# Changing a minibinder against a single-stranded DNA-binding protein

The target is single-stranded DNA-binding protein from Mycoplasmatota.

Target sequence: MLNQVTLIGRLTHDPFVKTTEDGKKVSDIQIAVQRAFKNMDGLYETDFVSCSLWQGSAEIIENYCKKGSMVAIRGRLQTKRVELASNKTISVIELVGERVIHLSSTFKNAPSCPEEDA

Starting binder: QNDEEVLEAFEEIVREWAEEGRHELEALLHMVEQEIEMLKKAGASPRAIRHMERLRDIVIKYLAKQ

Folding the sequences together gives this model.
């Protein structure tokens, strides 16, 4: 019934958007999410979360984000069956992003041109 | 998504987290402060730095409410 995830993290790679056979845009991204608590050695561990973005969310990530960009993702979890060698199938959890907010990067990281006149 | 839309969306998330997870707000503050430090070291524009400082101020506001 209720299925909702919110996370904030950084992209591990530059985003790439592809088009599926039925014409939908998709971007498969990975987000580095630091844990809010220390482990037994006093260090903050990082979780690397795979996320699929579709259509408008894929366009936002492509247009505004790059490797290292801070993003907020609101989405849902779903299961996906994956076939392994030897006819074995496992069930994995994937995050589908429903809302993407680019937090740190601006689409325009361009240098300021008007400032060359000293 | 413009800067004001991002700030509004971020504040919505922070407000929800403040009701459920204070510990996460403290971690978020650290992450935002790290980003500010990295931007300053990289010579990022004053606008990019100010944007992140506004995000930081939002987190601080909700941490101060308990």
């Amino acid at each position: 019934m209720l299925n909702q995830v919110t996370l904030i993290g950084r992209l591990t790679h530059d985003p790439f958007v592809k088009t599926t056979e039925d014409g939908k845009k998709v971007s498969d991204i990975q987000i580095a999410v630091q844990r809010a608590f220390k482990n037994m050695d006093g260090l903050y561990e990082t979780d690397f979360v795979s996320c699929s973005l579709w259509q408008g969310s894929a366009e936002i990530i492509e247009n505004y984000c790059k490797k290292g960009s801070m993003v907020a993702i609101r989405g849902r979890l779903q299961t996906k069956r994956v076939e392994l060698a030897s006819n074995k199938t496992i069930s994995v959890i994937e995050l589908v992003g429903e809302r993407v907010i680019h937090l740190s990067s601006t689409f325009k990281n361009a240098p300021s041109c008007p400032e060359e006149d000293a | 998504q413009n800067d004001e839309e991002v700030l509004e969306a971020f504040e919505e998330i922070v407000r929800e987290w403040a009701e459920e997870g204070r510990h996460e707000l403290e971690a978020l503050l650290h992450m935002v402060e790290q980003e500010i430090e990295m931007l300053k070291k990289a010579g990022a524009s004053p606008r990019a730095i100010r944007h992140m400082e506004r995000l930081r101020d939002i987190v601080i506001k909700y941490l101060a409410k308990q």

None of these binders has been made or tested, so every structure and binding effect is a computed prediction.

## Round 1: p.Ala9Lys and p.Glu35Met

What happens with lysine in the binder's first helix and methionine in its second?

Predicted affinity is far lower, and the starting design stays. Originally, Ala9 rests against target Ile101, while Glu35 forms a salt bridge with target Arg10 and touches Met70 and Ser104. The variant cannot be placed reliably. Losing the charge pair is a plausible cause, but lysine may also contribute.

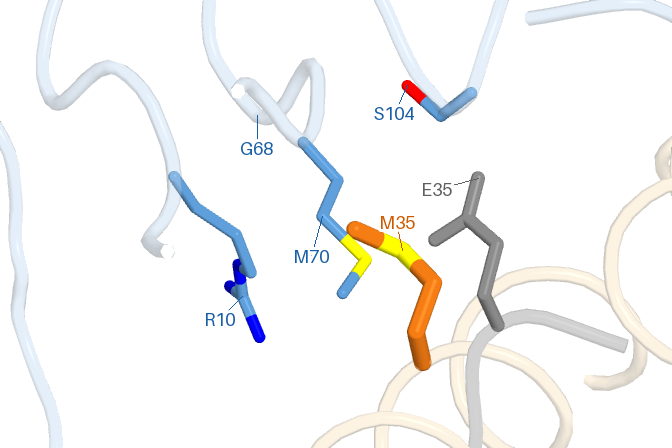
The p.Glu35Met change near target Arg10, Met70 and Ser104, with the old side chain gray, the new one orange and target residues blue. Here and below, any dashes link polar atoms that lie close in one sampled model; only those that persist from model to model count as bonds in the text.

## Round 2: p.Gln1Glu, p.His23Gln and p.Met31Pro

How does an acidic first residue fare alongside glutamine and proline in helix 2?

The variant is inferior by the score and is dropped. Gln1 hydrogen-bonds to target Val100 and His102, whereas Glu1 only grazes target Tyr64. Gln23 preserves a hydrogen bond to the backbone of target Ala36. Proline gives up methionine's packing against target Ile8, Gly9 and Met70, and may also distort the helix.

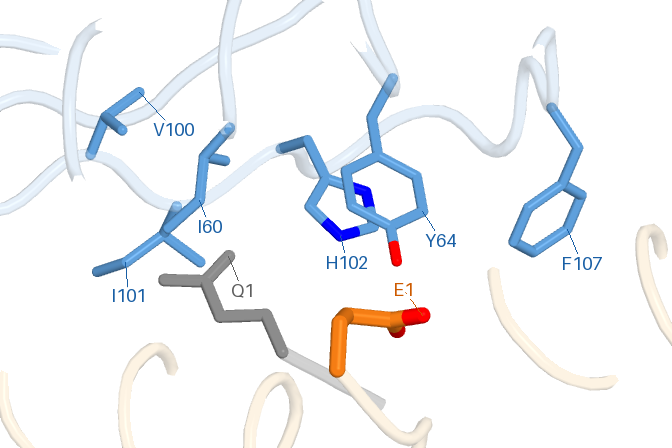
The p.Gln1Glu change with target Tyr64, Val100 and His102.

## Round 3: p.Glu35Asp, p.Leu39Tyr and p.Ala44Met

What comes of aspartate and tyrosine in helix 2, with methionine in the following loop?

Together they are predicted to boost binding, and all three carry forward. The shorter Asp35 keeps the salt bridge to target Arg10. Leu39 and Ala44 have no steady partners, but their replacements both reach target Phe107, and Tyr39 hydrogen-bonds to target Ser105. The gain probably reflects this broader interface.

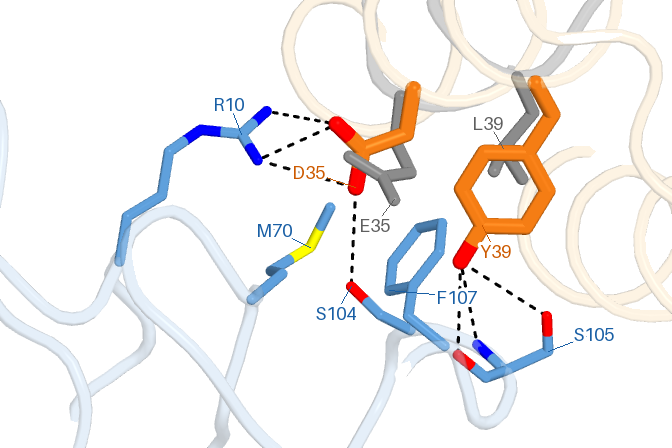
The p.Glu35Asp and p.Leu39Tyr changes beside target Arg10, Ser105 and Phe107.

## Round 4: p.Phe10Leu, p.Glu24Asp and p.Pro46Phe

How does the binder respond to one change in each helix?

Its predicted affinity is much lower, so the round 3 design stands. There, Phe10 lies against target Leu103, Glu24 meets target Ala36, and Pro46 has no stable target contact. No trustworthy arrangement emerges for the variant, leaving the cause unresolved.

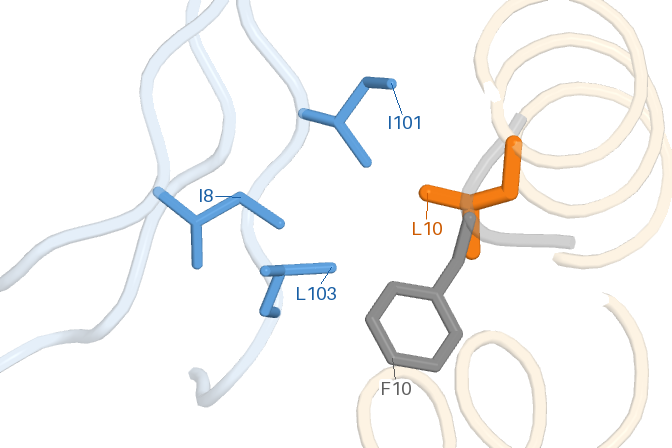
The p.Phe10Leu change among target Ile8, Ile101 and Leu103.

## Round 5: p.Phe10Gln and p.Val32Ala

What follows from a polar residue in helix 1 and a smaller one in helix 2?

The pair is predicted to diminish binding sharply and is discarded. Phe10 and Val32 cover target Leu103 and Met70 respectively, while their replacements hardly reach them. Binder Gln1 also loses its hydrogen bonds to the target backbone. New contacts elsewhere apparently cannot make up for these losses.

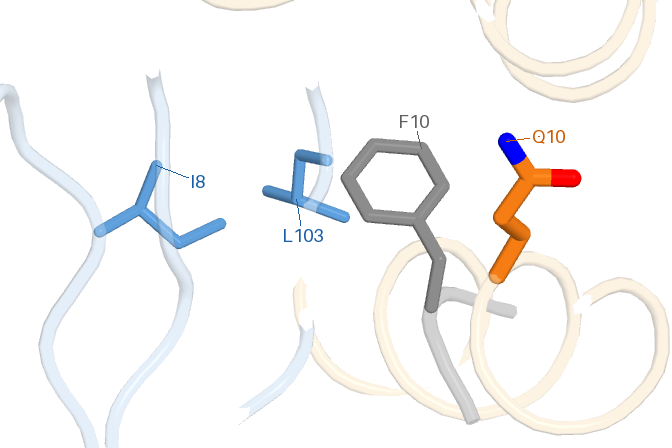
The p.Phe10Gln change next to target Ile8 and Leu103.

## Round 6: p.Glu12Val, p.Met31Ile and p.Ala48Tyr

What do two branched side chains and a tyrosine in helix 3 bring?

By the score, the result is far inferior to the best design so far, which stays. Beforehand, Glu12 pairs with target Arg99, Met31 lies across target Gly9, Arg10 and Met70, and Ala48 brushes target Ser105. Isoleucine may fit less well than flexible methionine, but there is no dependable model of this complex.

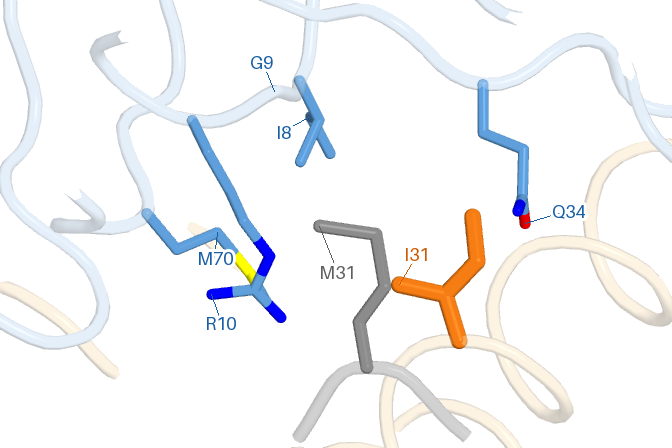
The p.Met31Ile change with target Ile8, Gly9, Arg10 and Met70.

## Round 7: p.Glu16Tyr and p.Ala48Leu

Which way does binding move with tyrosine in helix 1 and leucine in helix 3?

Predicted affinity is lower, and neither change is kept. Glu16 forms a salt bridge with target Arg74, but Tyr16 finds no lasting partner. The bridge from binder Glu12 to target Arg99 also disappears. Leu48 merely skims target Thr106 and Phe107, probably too little to offset the lost charge pairs.

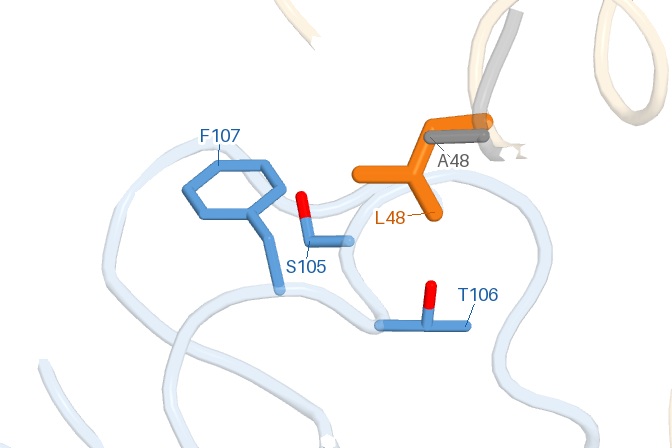
The p.Ala48Leu change near target Ser105, Thr106 and Phe107.

## Round 8: p.Val6Thr and p.Leu55Met

Do replacements of similar size in helices 1 and 3 matter?

These are predicted to diminish binding and are set aside. Val6 nestles against target Ile101, His102 and Leu103, which Thr6 touches only lightly, and binder Gln1 loses its hydrogen bonds. Met55 retains leucine's contact with target Leu103, so suspicion falls more on threonine's polar hydroxyl in a largely hydrophobic patch.

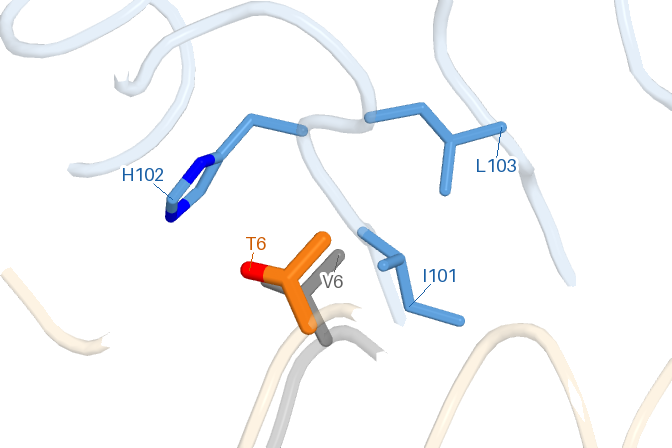
The p.Val6Thr change beside target Ile101, His102 and Leu103.

## Round 9: p.Trp17Phe and p.Glu24Val

What about a smaller aromatic in helix 1 and valine in helix 2?

Predicted affinity is higher, making this the best design so far. Trp17 contacts target Ile8, while Phe17 sits against both Thr6 and Ile8, suggesting a better fit to that strand. Val24 has less contact with target Ala36 than glutamate does, but binder His23 now packs there. The gain comes despite Met44 leaving target Phe107.

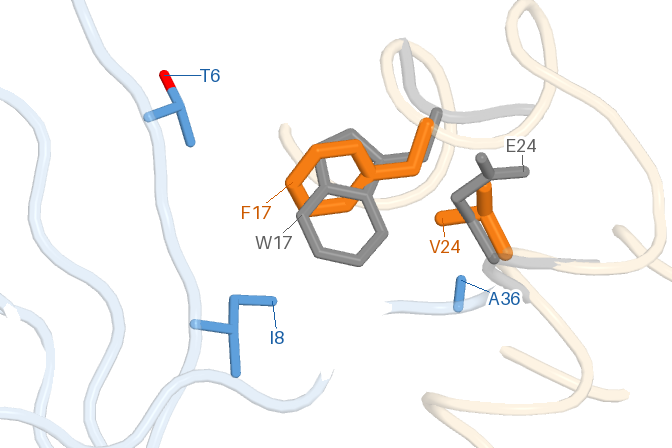
The p.Trp17Phe and p.Glu24Val changes with target Thr6, Ile8 and Ala36.

## Round 10: p.Glu16Ala and p.Gln34Asp

What if helix 1 loses an acid and helix 2 gains one?

The exchange is inferior by the score, and the round 9 design remains. Alanine cannot maintain the salt bridge from Glu16 to target Arg74. Binder residue 34 only grazes target Arg10 in either form. As in round 7, the missing bridge is the likely cost.

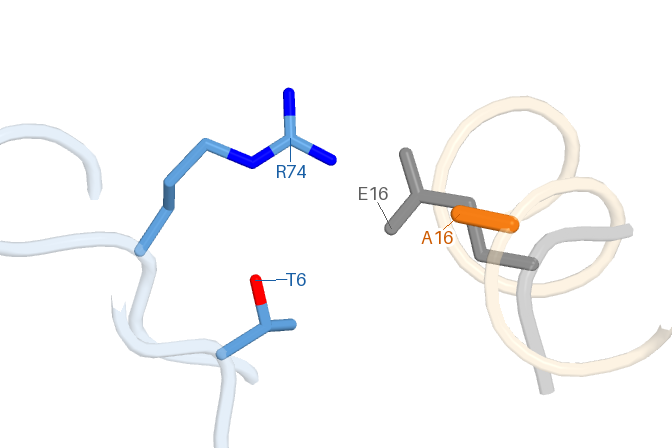
The p.Glu16Ala change near target Thr6 and Arg74.

## Round 11: p.Val6His and p.Asp35Val

How do histidine in helix 1 and valine in helix 2 perform?

They are predicted to diminish binding greatly, and both are dropped. The binder shifts on the target. His6 gains a hydrogen bond to the backbone of target His102 but lacks valine's contact with Leu103. Val35 meets target Met70 and Ser104, giving up aspartate's salt bridge to Arg10 and hydrogen bond to Ser104. Those polar links may help hold the binder in position.

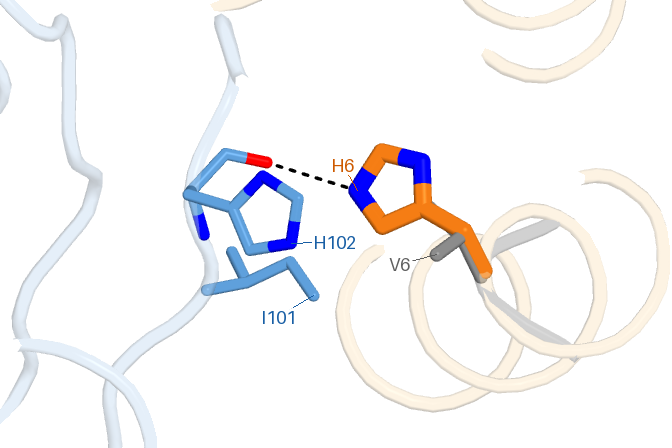
The p.Val6His change by target Ile101 and His102, with the old binder laid onto the new pose.

## Round 12: p.Val6Ile, p.Phe17Tyr and p.Met52Ala

What results from enlarging two helix 1 residues and trimming one in helix 3?

Predicted affinity is far lower, so none is retained. Of valine's target partners, Ile6 keeps only His102. Tyr17 hydrogen-bonds to the backbone of target Ile8 but loses the ring's contact with Thr6, and Ala52 falls short of target Ser104. Each position sheds packing, so the blame cannot be assigned.

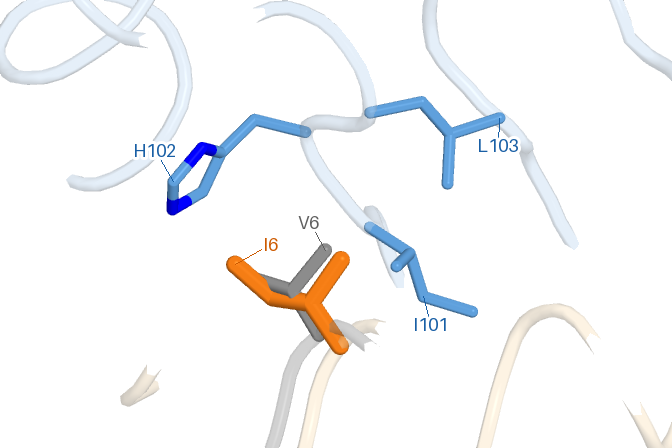
The p.Val6Ile change with target Ile101, His102 and Leu103.

## Round 13: p.Glu12Arg and p.Phe17Leu

How does helix 1 take a charge reversal and the removal of a ring?

This variant is far inferior by the score and goes no further. Glu12 lightly touches target Arg99, whereas Arg12 brings a like charge close to it. Leu17 scarcely meets target Ile8, where phenylalanine covers both Thr6 and Ile8. Repulsion and poorer packing may both contribute.

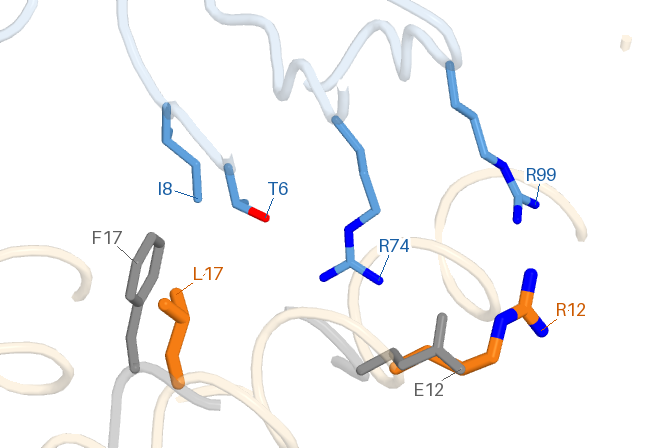
The p.Phe17Leu and p.Glu12Arg changes near target Thr6, Ile8, Arg74 and Arg99.

## Round 14: p.Glu16Tyr, p.Asp35Trp and p.His51Thr

What happens when two acids become aromatic and helix 3 gains threonine?

Much lower predicted affinity rules out this set. Glu16 and Asp35 pair with target Arg74 and Arg10, and His51 hydrogen-bonds to the backbone of target Leu103. The variant's placement is too uncertain to describe, although neutral aromatics cannot reproduce either salt bridge.

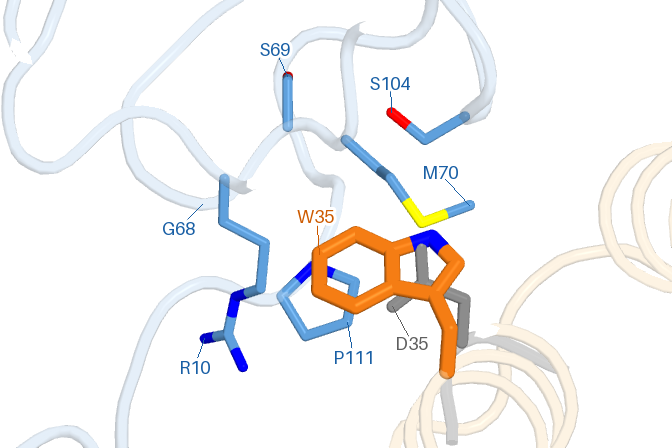
The p.Asp35Trp change among target Arg10, Met70, Ser104 and Pro111.

## Round 15: p.Arg47Lys and p.Leu55Ile

Do two conservative changes in helix 3 make a difference?

They are predicted to diminish binding substantially and are not adopted. Neither Arg47 nor Lys47 has a steady target partner, while Ile55 loosens leucine's contact with target Leu103. That small difference does not readily explain so large a drop.

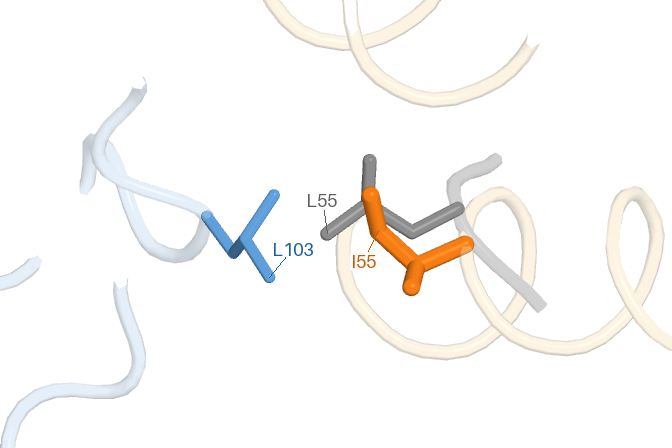
The p.Leu55Ile change beside target Leu103.

## Round 16: p.Ala9Phe and p.Leu55Ile

How does the same isoleucine fare with phenylalanine in helix 1?

The pair is inferior by the score, leaving the round 9 design in place. Phe9 extends beyond alanine's partner, target Ile101, to Arg74 and Arg99, and this time Ile55 packs against target Leu103. However, binder Ala27, Met31 and His51 lose contacts with target Ala36, Gly9 and Leu103 respectively. Local gains may come at the expense of fit elsewhere.

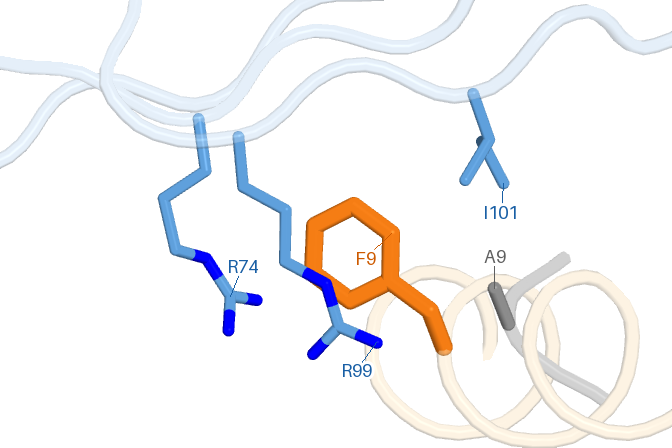
The p.Ala9Phe change with target Arg74, Arg99 and Ile101.

## Round 17: p.Ala9Glu and p.Met38Ala

What do an acid in helix 1 and alanine in helix 2 do together?

The design is superior by the score, and both changes are kept. Glu9 preserves alanine's contact with target Ile101 and adds a salt bridge to Arg99. Unlike Met38, Ala38 settles against target Phe107 and Pro111, while binder Tyr39 gains packing on target Ser104 and Phe107. Charge pairing and a closer fit to this loop may both help.

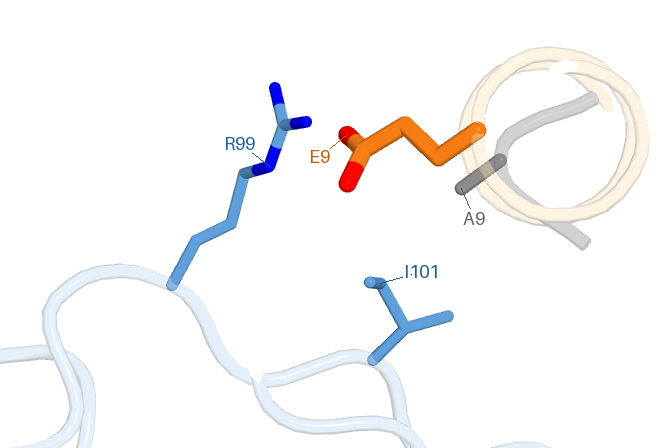
The p.Ala9Glu change next to target Arg99 and Ile101.

## The resulting design

The round 17 design is the best overall, with far higher predicted affinity than the start and a confidently modelled interface. It carries p.Ala9Glu, p.Trp17Phe, p.Glu24Val, p.Glu35Asp, p.Met38Ala, p.Leu39Tyr and p.Ala44Met.

Final sequence: QNDEEVLEEFEEIVREFAEEGRHVLEALLHMVEQDIEAYKKAGMSPRAIRHMERLRDIVIKYLAKQ

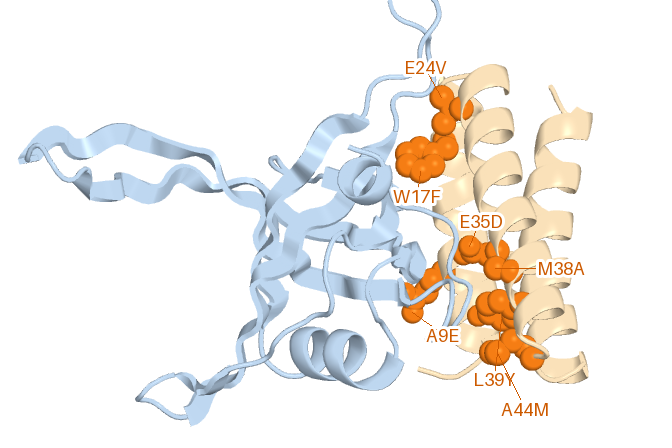
The whole final complex, with the target pale blue, the binder pale orange and side chains that differ from the start as orange spheres.

## What this target wants from a binder

Because every round combines changes, preferences at single positions are inferences. The predictions favor a hydrophobic center: binder Val6 against target Ile101, Phe10 and Leu55 against target Leu103, Phe17 over target Thr6 and Ile8, and Met31 and Val32 against target Met70.

Around that center, they favor acids facing arginines, with binder Glu9, Glu16 and Asp35 meeting target Arg99, Arg74 and Arg10 respectively. Binder Gln1 supplies hydrogen bonds to the target backbone. A small Ala38, a hydrogen-bonding Tyr39 and a flexible Met44 on the binder suit the target loop around Phe107.

The predictions argue against removing the acids at binder positions 16 and 35, placing positive charges at 9 or 12, putting proline or isoleucine at 31, or losing the rings at 10 and 17. Even close substitutes for Val6 and Leu55 appear only in designs with lower predicted affinity, which suggests that shape matters here as well as hydrophobicity.